# Reshaping a minibinder for a NUDIX hydrolase

Our target was a NUDIX hydrolase from Burkholderiaceae, or possibly one domain of it: MKTRATVICHQAGQVLVVAKTPARWALPGGKPERGEDVRDAAQRELTEETALDELDLSFLFRVDGSNTVHHVFGTEVPPLKVPAPGREIALCRWIAAEKIALLPTGKMTQAIVAAYLARLPAEGAGPAPGDNASPSGESEGAG

We began with this 70-residue minibinder: QRRHPLTQAHIEAIADETARRWRESGSKARKELRRIAEEVVRDFSRKHVPLSEEEIDAYTKMIVKIVIVQ

Let me walk you around the site. On the target, loops carrying Lys20 to Pro22, Trp25 and Pro85 to Ile89 flanked a strand that included Ala90 to Arg93. Further along lay Ile95, Lys99 and the hydrophobic stretch from Leu102 to Pro104. The binder met this surface with its N-terminal loop and its first and third helices.

Every structure and change in binding I describe was predicted, and none was measured. Each mutant was built on the running best and compared with it.

## Gln8Asn

In the binder's first helix, Gln8 rested against the target's Pro85 and Leu91 and hydrogen-bonded to its Cys92 backbone. For the Gln8Asn mutant, the predicted interface was far weaker, so the starting design stayed. No reliable bound arrangement emerged. Asparagine is one carbon shorter, and its amide may have fallen short of that backbone.

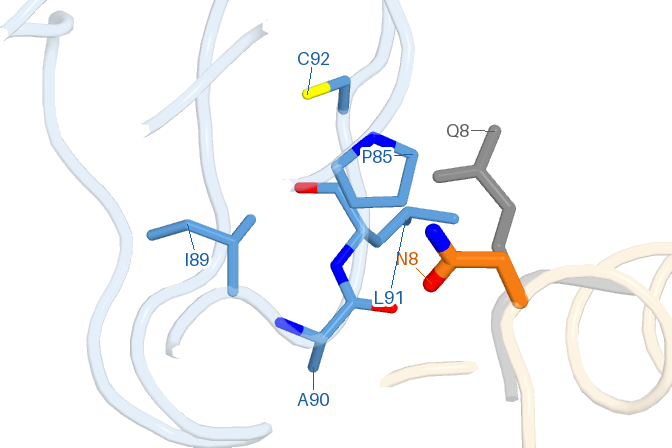
Gln8Asn, overlaid on the earlier pose, with the old side chain gray, the new one orange, and target residues including Pro85, Leu91 and Cys92 blue. In every panel, a dashed line is a polar contact in that particular model; the text follows the consensus of the predictions, so the two can differ.

## Lys65Asp

Over in the third helix, the binder's Lys65 touched the target's Pro104. The Lys65Asp mutant's predicted affinity rose far above the running best, and the replacement was carried forward.

Aspartate hydrogen-bonded to the target's Trp25 and lay against that ring, Leu103 and Pro104. Binder Ile68 also reached target Leu102, although the N-terminal loop lost a salt bridge and a hydrogen bond. Shedding a long, positive side chain beside a hydrophobic patch may have mattered more than the new bond.

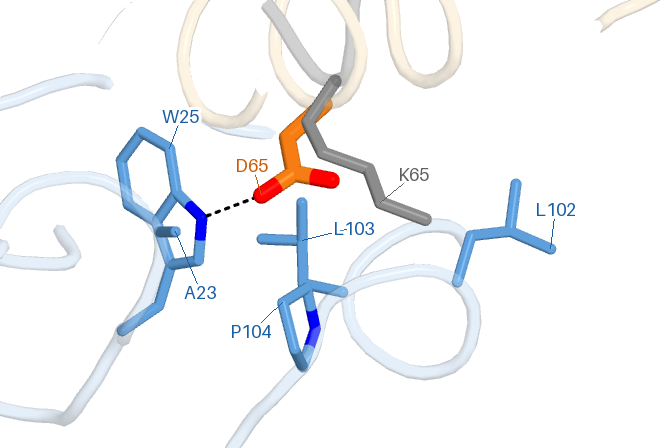
Lys65Asp beside the target's Trp25, Leu103 and Pro104.

## Glu12Ser

The binder's Glu12, in the first helix, formed a salt bridge with the target's Arg93. In this model, Glu12Ser appeared to leave binding about the same, and it was not kept. Serine only grazed that arginine, but binder Gln70 gained a hydrogen bond to it, perhaps compensating.

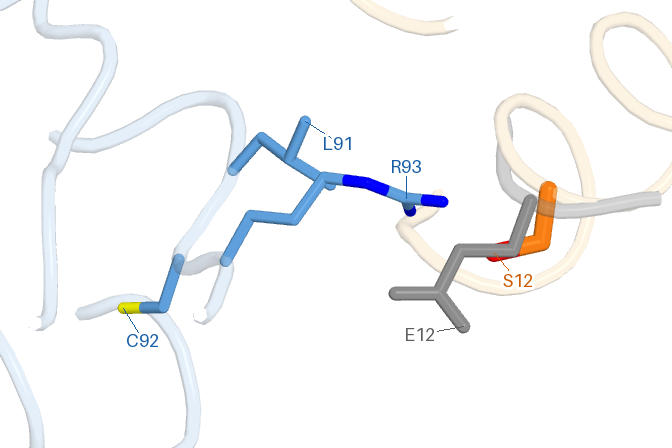
Glu12Ser with the target's Leu91, Cys92 and Arg93.

## Val69Lys

Near the end of the third helix, binder Val69 nestled among the target's Ile95, Lys99, Leu102 and Leu103, its backbone hydrogen-bonded to that lysine. For Val69Lys, the interface was computed to bind far worse, and valine stayed. The mutant could not be placed with confidence. Presumably a positive charge was unwelcome in a greasy patch already bordered by lysine.

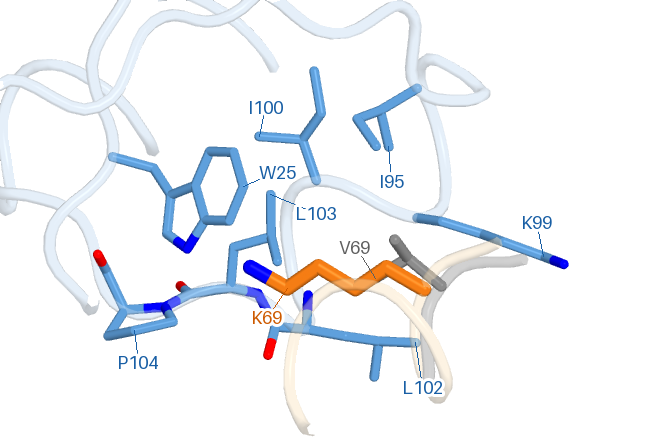
Val69Lys, overlaid on the earlier pose, among the target's Ile95, Lys99, Leu102 and Leu103.

## Asp65Phe

Recall that binder Asp65 hydrogen-bonded to the target's Trp25 and also touched its Leu103 and Pro104. The Asp65Phe mutant's expected affinity stayed level with the running best, which kept aspartate.

Phenylalanine held the leucine and proline contacts but lost the tryptophan, and binder Ile68 left target Leu102. When such different residues tie, we can suspect that the earlier gain came largely from removing lysine.

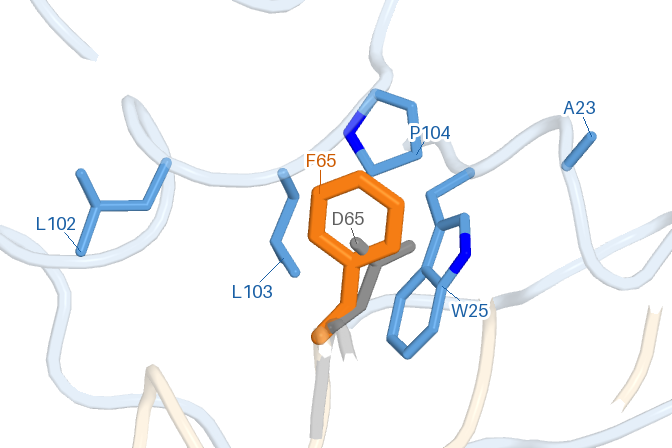
Asp65Phe near the target's Trp25, Leu103 and Pro104.

## Gln8Ile

Binder Gln8 still lay against the target's Pro85 and Leu91, bonded to its Cys92 backbone. In this model, Gln8Ile left the binder worse at binding and was dropped. Isoleucine preserved the packing but could not make the hydrogen bond. Taken with asparagine, this suggested that the position needed both reach and a polar tip.

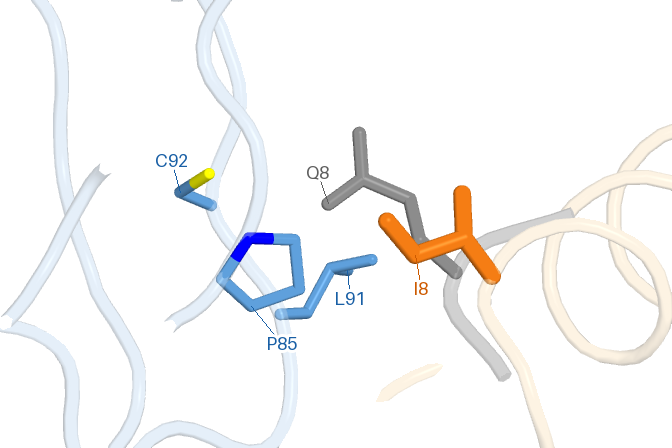
Gln8Ile with the target's Pro85, Leu91 and Cys92.

## His4Tyr

In the binder's N-terminal loop, His4 contacted the target's Glu88, Ile89 and Ala90, hydrogen-bonding to the glutamate's backbone. For the His4Tyr mutant, the interface was predicted to bind better, giving us a new running best.

Tyrosine kept that packing, added the target's Thr21 and Pro22, and bonded to its Lys20 backbone instead. Nearby, binder Arg2 and Arg3 gained hydrogen bonds to the target's backbone, and Arg3 recovered its salt bridge with target Glu88. The larger ring plausibly bridged the two target loops and steadied its neighbours.

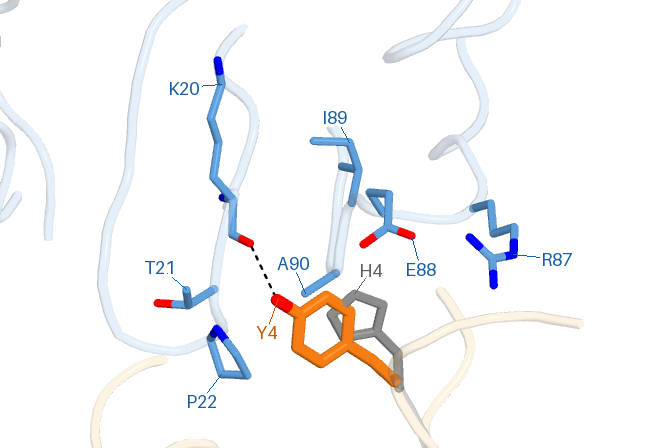
His4Tyr with the target's Lys20 to Pro22 and Arg87 to Ala90.

## Ile66Glu

The binder's Ile66, in the third helix, sat against the target's Trp25, Leu91 and Arg93. The Ile66Glu mutant's computed affinity sank far below the running best, so it was discarded.

Now, glutamate did form a salt bridge with that arginine. But it lost the tryptophan, as did the packing from binder Asp65. The charge pair probably could not repay the cost of putting a carboxylate against a hydrophobic surface.

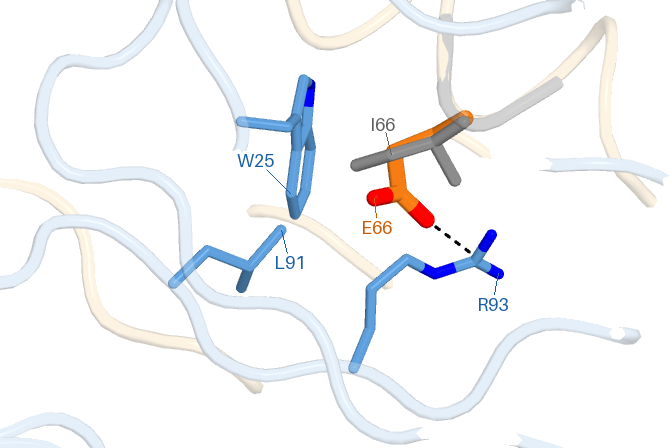
Ile66Glu facing the target's Trp25, Leu91 and Arg93.

## Arg2Trp

Back in the loop, binder Arg2 hydrogen-bonded to the backbone of target Ile89. In this model, Arg2Trp made binding far worse, and arginine remained. Tryptophan settled against the target's Pro22 instead, while binder Arg3 lost its hold on target Arg87 and Glu88. The bulky ring may have drawn the loop out of position.

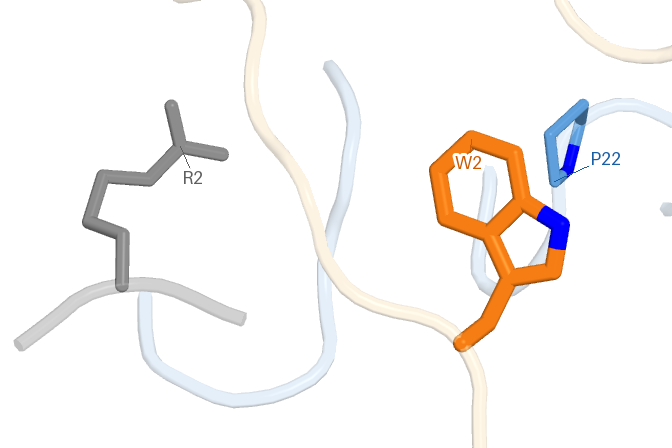
Arg2Trp by the target's Pro22, with the old binder overlaid on the new pose.

## Arg3His

Next door, binder Arg3 shared a backbone-to-backbone hydrogen bond with target Arg87 and leaned on target Glu88, forming a salt bridge. For Arg3His, the modelled interface bound no differently, and the running best stood. Histidine touched both residues without either bond, while binder Tyr4 and Tyr59 shifted their contacts. The salt bridge therefore seemed dispensable.

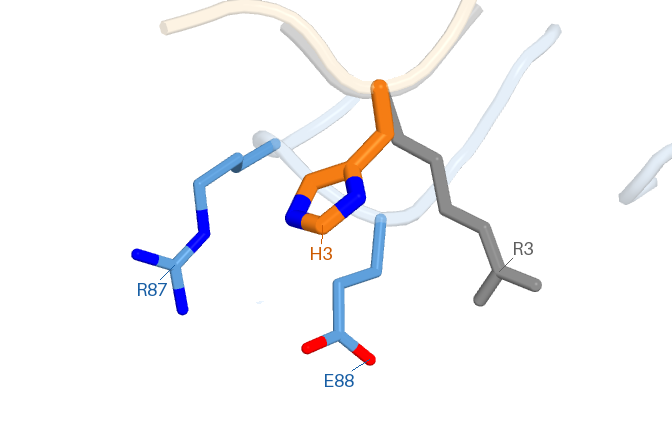
Arg3His beside the target's Arg87 and Glu88.

## Asp65Glu+Val69Tyr

Here two binder replacements came together. Asp65 had engaged the target's Trp25, Leu103 and Pro104, and Val69 its Ile95, Lys99, Leu102 and Leu103. The Asp65Glu+Val69Tyr mutant's predicted affinity fell far below the running best, and neither was kept.

Glutamate retained the tryptophan hydrogen bond but packed only against the proline. Tyrosine touched the leucines but lost target Ile95 and Lys99, including the backbone bond. An oversized ring is a plausible culprit, though we cannot separate the two effects.

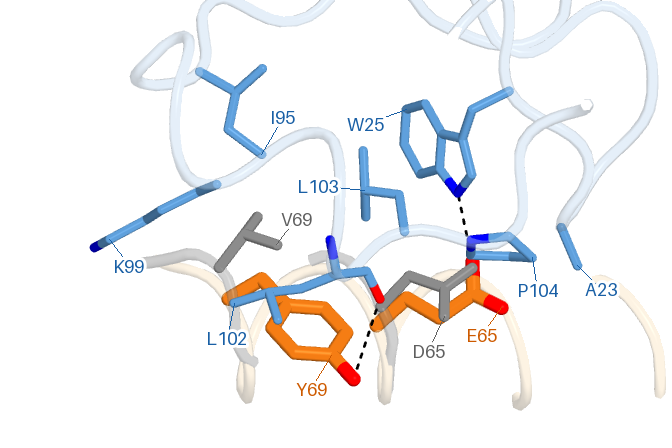
Asp65Glu+Val69Tyr with the target's Trp25, Ile95, Lys99 and Leu102 to Pro104.

## Ile66Val+Gln70Arg

Binder Ile66 touched the target's Trp25, Leu91 and Arg93, while the binder's terminal Gln70 bonded through its backbone to target Lys99. In this model, Ile66Val+Gln70Arg left binding no better or worse, and the pair was set aside.

The smaller valine lost the leucine, and binder Met62 lost the tryptophan. The new arginine kept the backbone bond but brought a like charge near target Arg93. The effects could have been small, or could have cancelled.

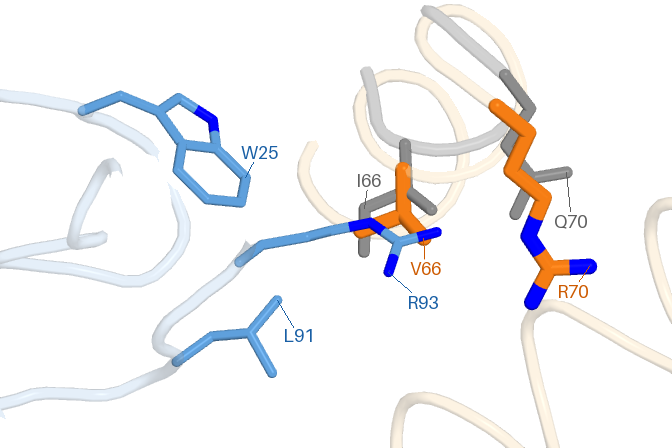
Ile66Val+Gln70Arg near the target's Trp25, Leu91 and Arg93.

## Arg3Tyr

The binder's Arg3 still had its backbone bond to target Arg87 and its salt bridge to target Glu88. For Arg3Tyr, the interface was expected to bind about equally well, so arginine stayed. Tyrosine preserved the backbone bond and rested against both residues, again suggesting that positive charge was optional here.

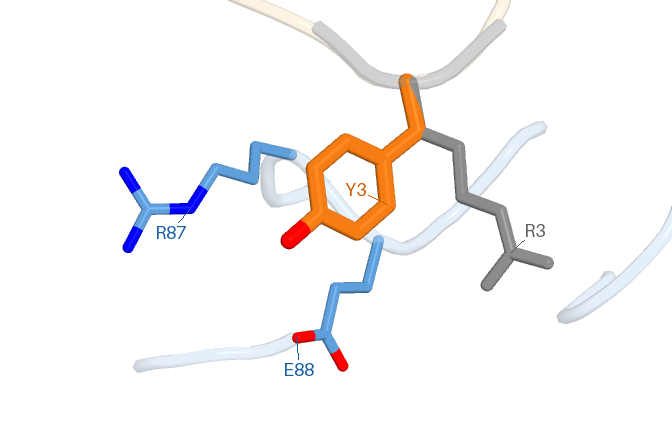
Arg3Tyr alongside the target's Arg87 and Glu88.

## Tyr59Trp

In the third helix, binder Tyr59 lay against the target's Pro22. The Tyr59Trp mutant's computed affinity held level with the running best, and it was not adopted. Tryptophan met the target's Thr21 and Ala90 instead, while the binder's N-terminal loop gained some contacts and lost others. It looked like an even trade.

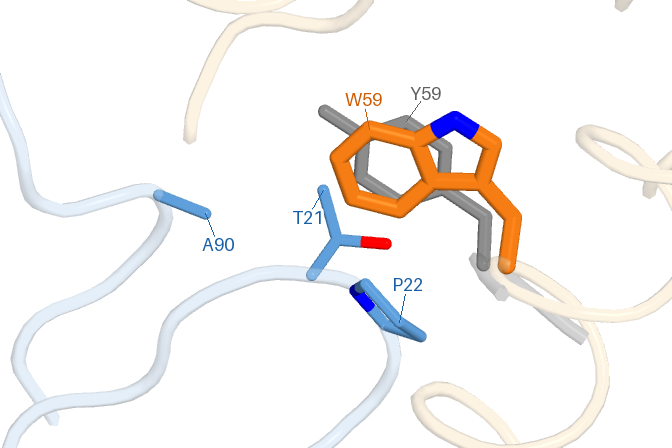
Tyr59Trp with the target's Thr21, Pro22 and Ala90.

## Ala58Glu

The neighbouring binder residue, Ala58, also touched target Pro22. In this model, Ala58Glu appeared to make little difference to binding, and alanine remained. Glutamate kept that contact without finding a charged partner, and binder Gln8 slipped off target Pro85. Perhaps the carboxylate simply faced solvent.

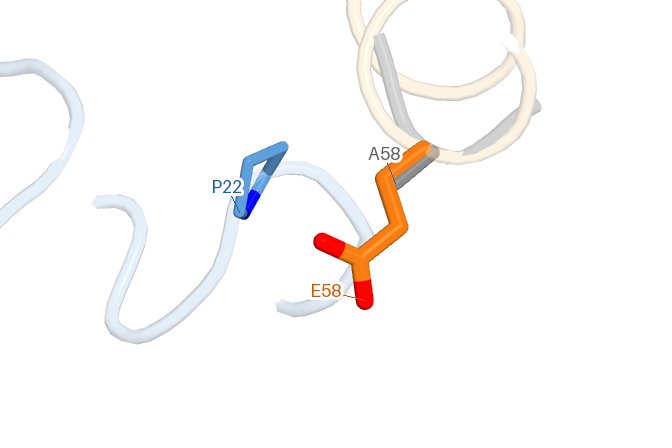
Ala58Glu next to the target's Pro22.

## Tyr4Phe

Binder Tyr4 spanned the target's Thr21, Pro22 and Glu88 to Ala90, and bonded to its Lys20 backbone. For Tyr4Phe, the predicted interface bound about as well, leaving tyrosine in place.

Without the hydroxyl, the ring touched only target Glu88 to Ala90. Binder Arg2 and Arg3 also lost their bonds to the target's backbone. So the six-membered ring may have mattered more than those hydrogen bonds.

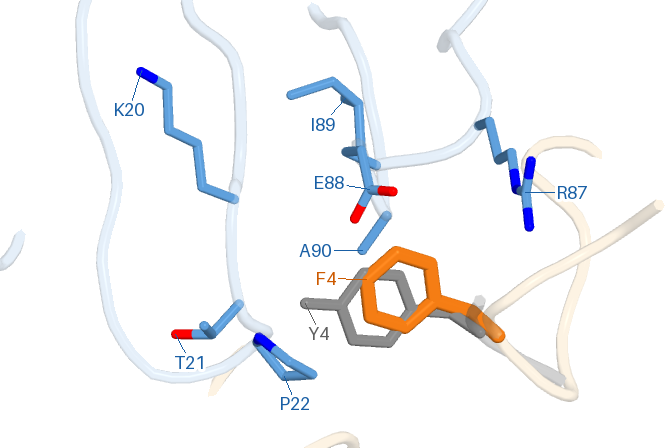
Tyr4Phe amid the target's Lys20 to Pro22 and Arg87 to Ala90.

## Ile66Val+Gln70Met

As before, binder Ile66 contacted the target's Trp25, Leu91 and Arg93, and the backbone of binder Gln70 bonded to target Lys99. The Ile66Val+Gln70Met mutant's predicted affinity rose above the running best, and both replacements were carried forward.

Valine again gave up the leucine, and methionine kept the backbone bond. Elsewhere, binder Gln8 gained packing against target Cys92, Tyr4 of the binder rearranged, and its Tyr59 left target Pro22. Alongside valine, methionine thus fared better than arginine had, possibly by avoiding repulsion from target Arg93. The contacts did not clearly explain the gain over the running best, and neither replacement was tested alone.

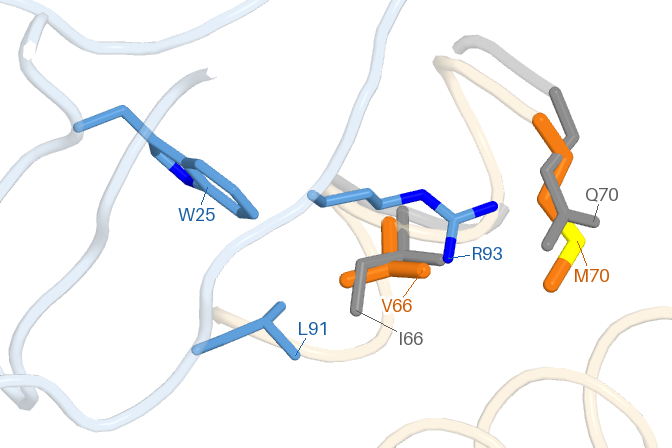
Ile66Val+Gln70Met near the target's Trp25, Leu91 and Arg93.

## Tyr4Ala

Binder Tyr4 now touched the target's Lys20, Thr21 and Glu88 to Ala90, bonding to the glutamate's backbone. In this model, Tyr4Ala weakened binding and was rejected. Alanine merely brushed the threonine, and binder Arg3 lost its backbone bond and salt bridge. That fitted the idea of a ring anchoring the loop.

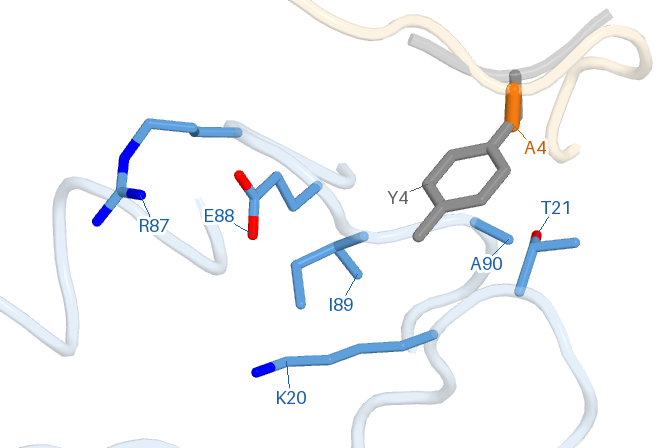
Tyr4Ala with the target's Lys20, Thr21 and Arg87 to Ala90.

## Arg2Asn

In the running best, binder Arg2 only skimmed the target between Pro85 and Ala90. For Arg2Asn, the computed interface bound no differently, and arginine was retained. Asparagine touched the target's Arg87 and bonded to its Ile89 backbone, while binder Met62 lost target Ala90. A small polar residue apparently fitted where tryptophan had been disruptive.

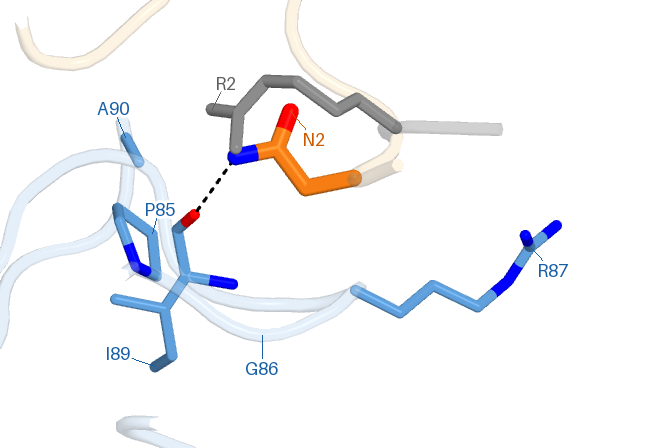
Arg2Asn beside the target's Pro85, Arg87, Ile89 and Ala90.

## What this target wants from a binder

The overall best carried His4Tyr+Lys65Asp+Ile66Val+Gln70Met. It was predicted to bind far better than the starting design, through a confidently modelled interface.

Here is its sequence: QRRYPLTQAHIEAIADETARRWRESGSKARKELRRIAEEVVRDFSRKHVPLSEEEIDAYTKMIVDVVIVM

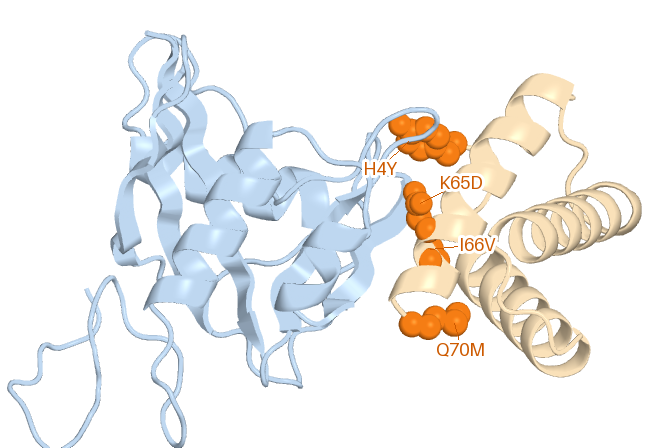
The whole final complex, with the target pale blue, the binder pale orange and the His4Tyr+Lys65Asp+Ile66Val+Gln70Met side chains as orange spheres.

So what should you take home? At the binder's N-terminal end, the predictions favored tyrosine or phenylalanine at position 4, against the target's Glu88 to Ala90, and glutamine at position 8, reaching its Cys92 backbone. In the third helix, they favored compact hydrophobic residues: isoleucine or valine at 66, beside target Trp25, and valine at 69, against target Ile95 and Leu103. Aspartate and phenylalanine served about equally at binder position 65, and methionine at 70 was favored in company with valine at 66.

Binder positions 3, 12, 58 and 59 tolerated what was tried, and salt bridges were a poor guide to predicted affinity. The predictions argued against lysine at 65 or 69, glutamate at 66, tryptophan at 2, and glutamate at 65 paired with tyrosine at 69. They also argued against removing the ring at 4, or swapping the glutamine at 8 for a shorter or nonpolar side chain.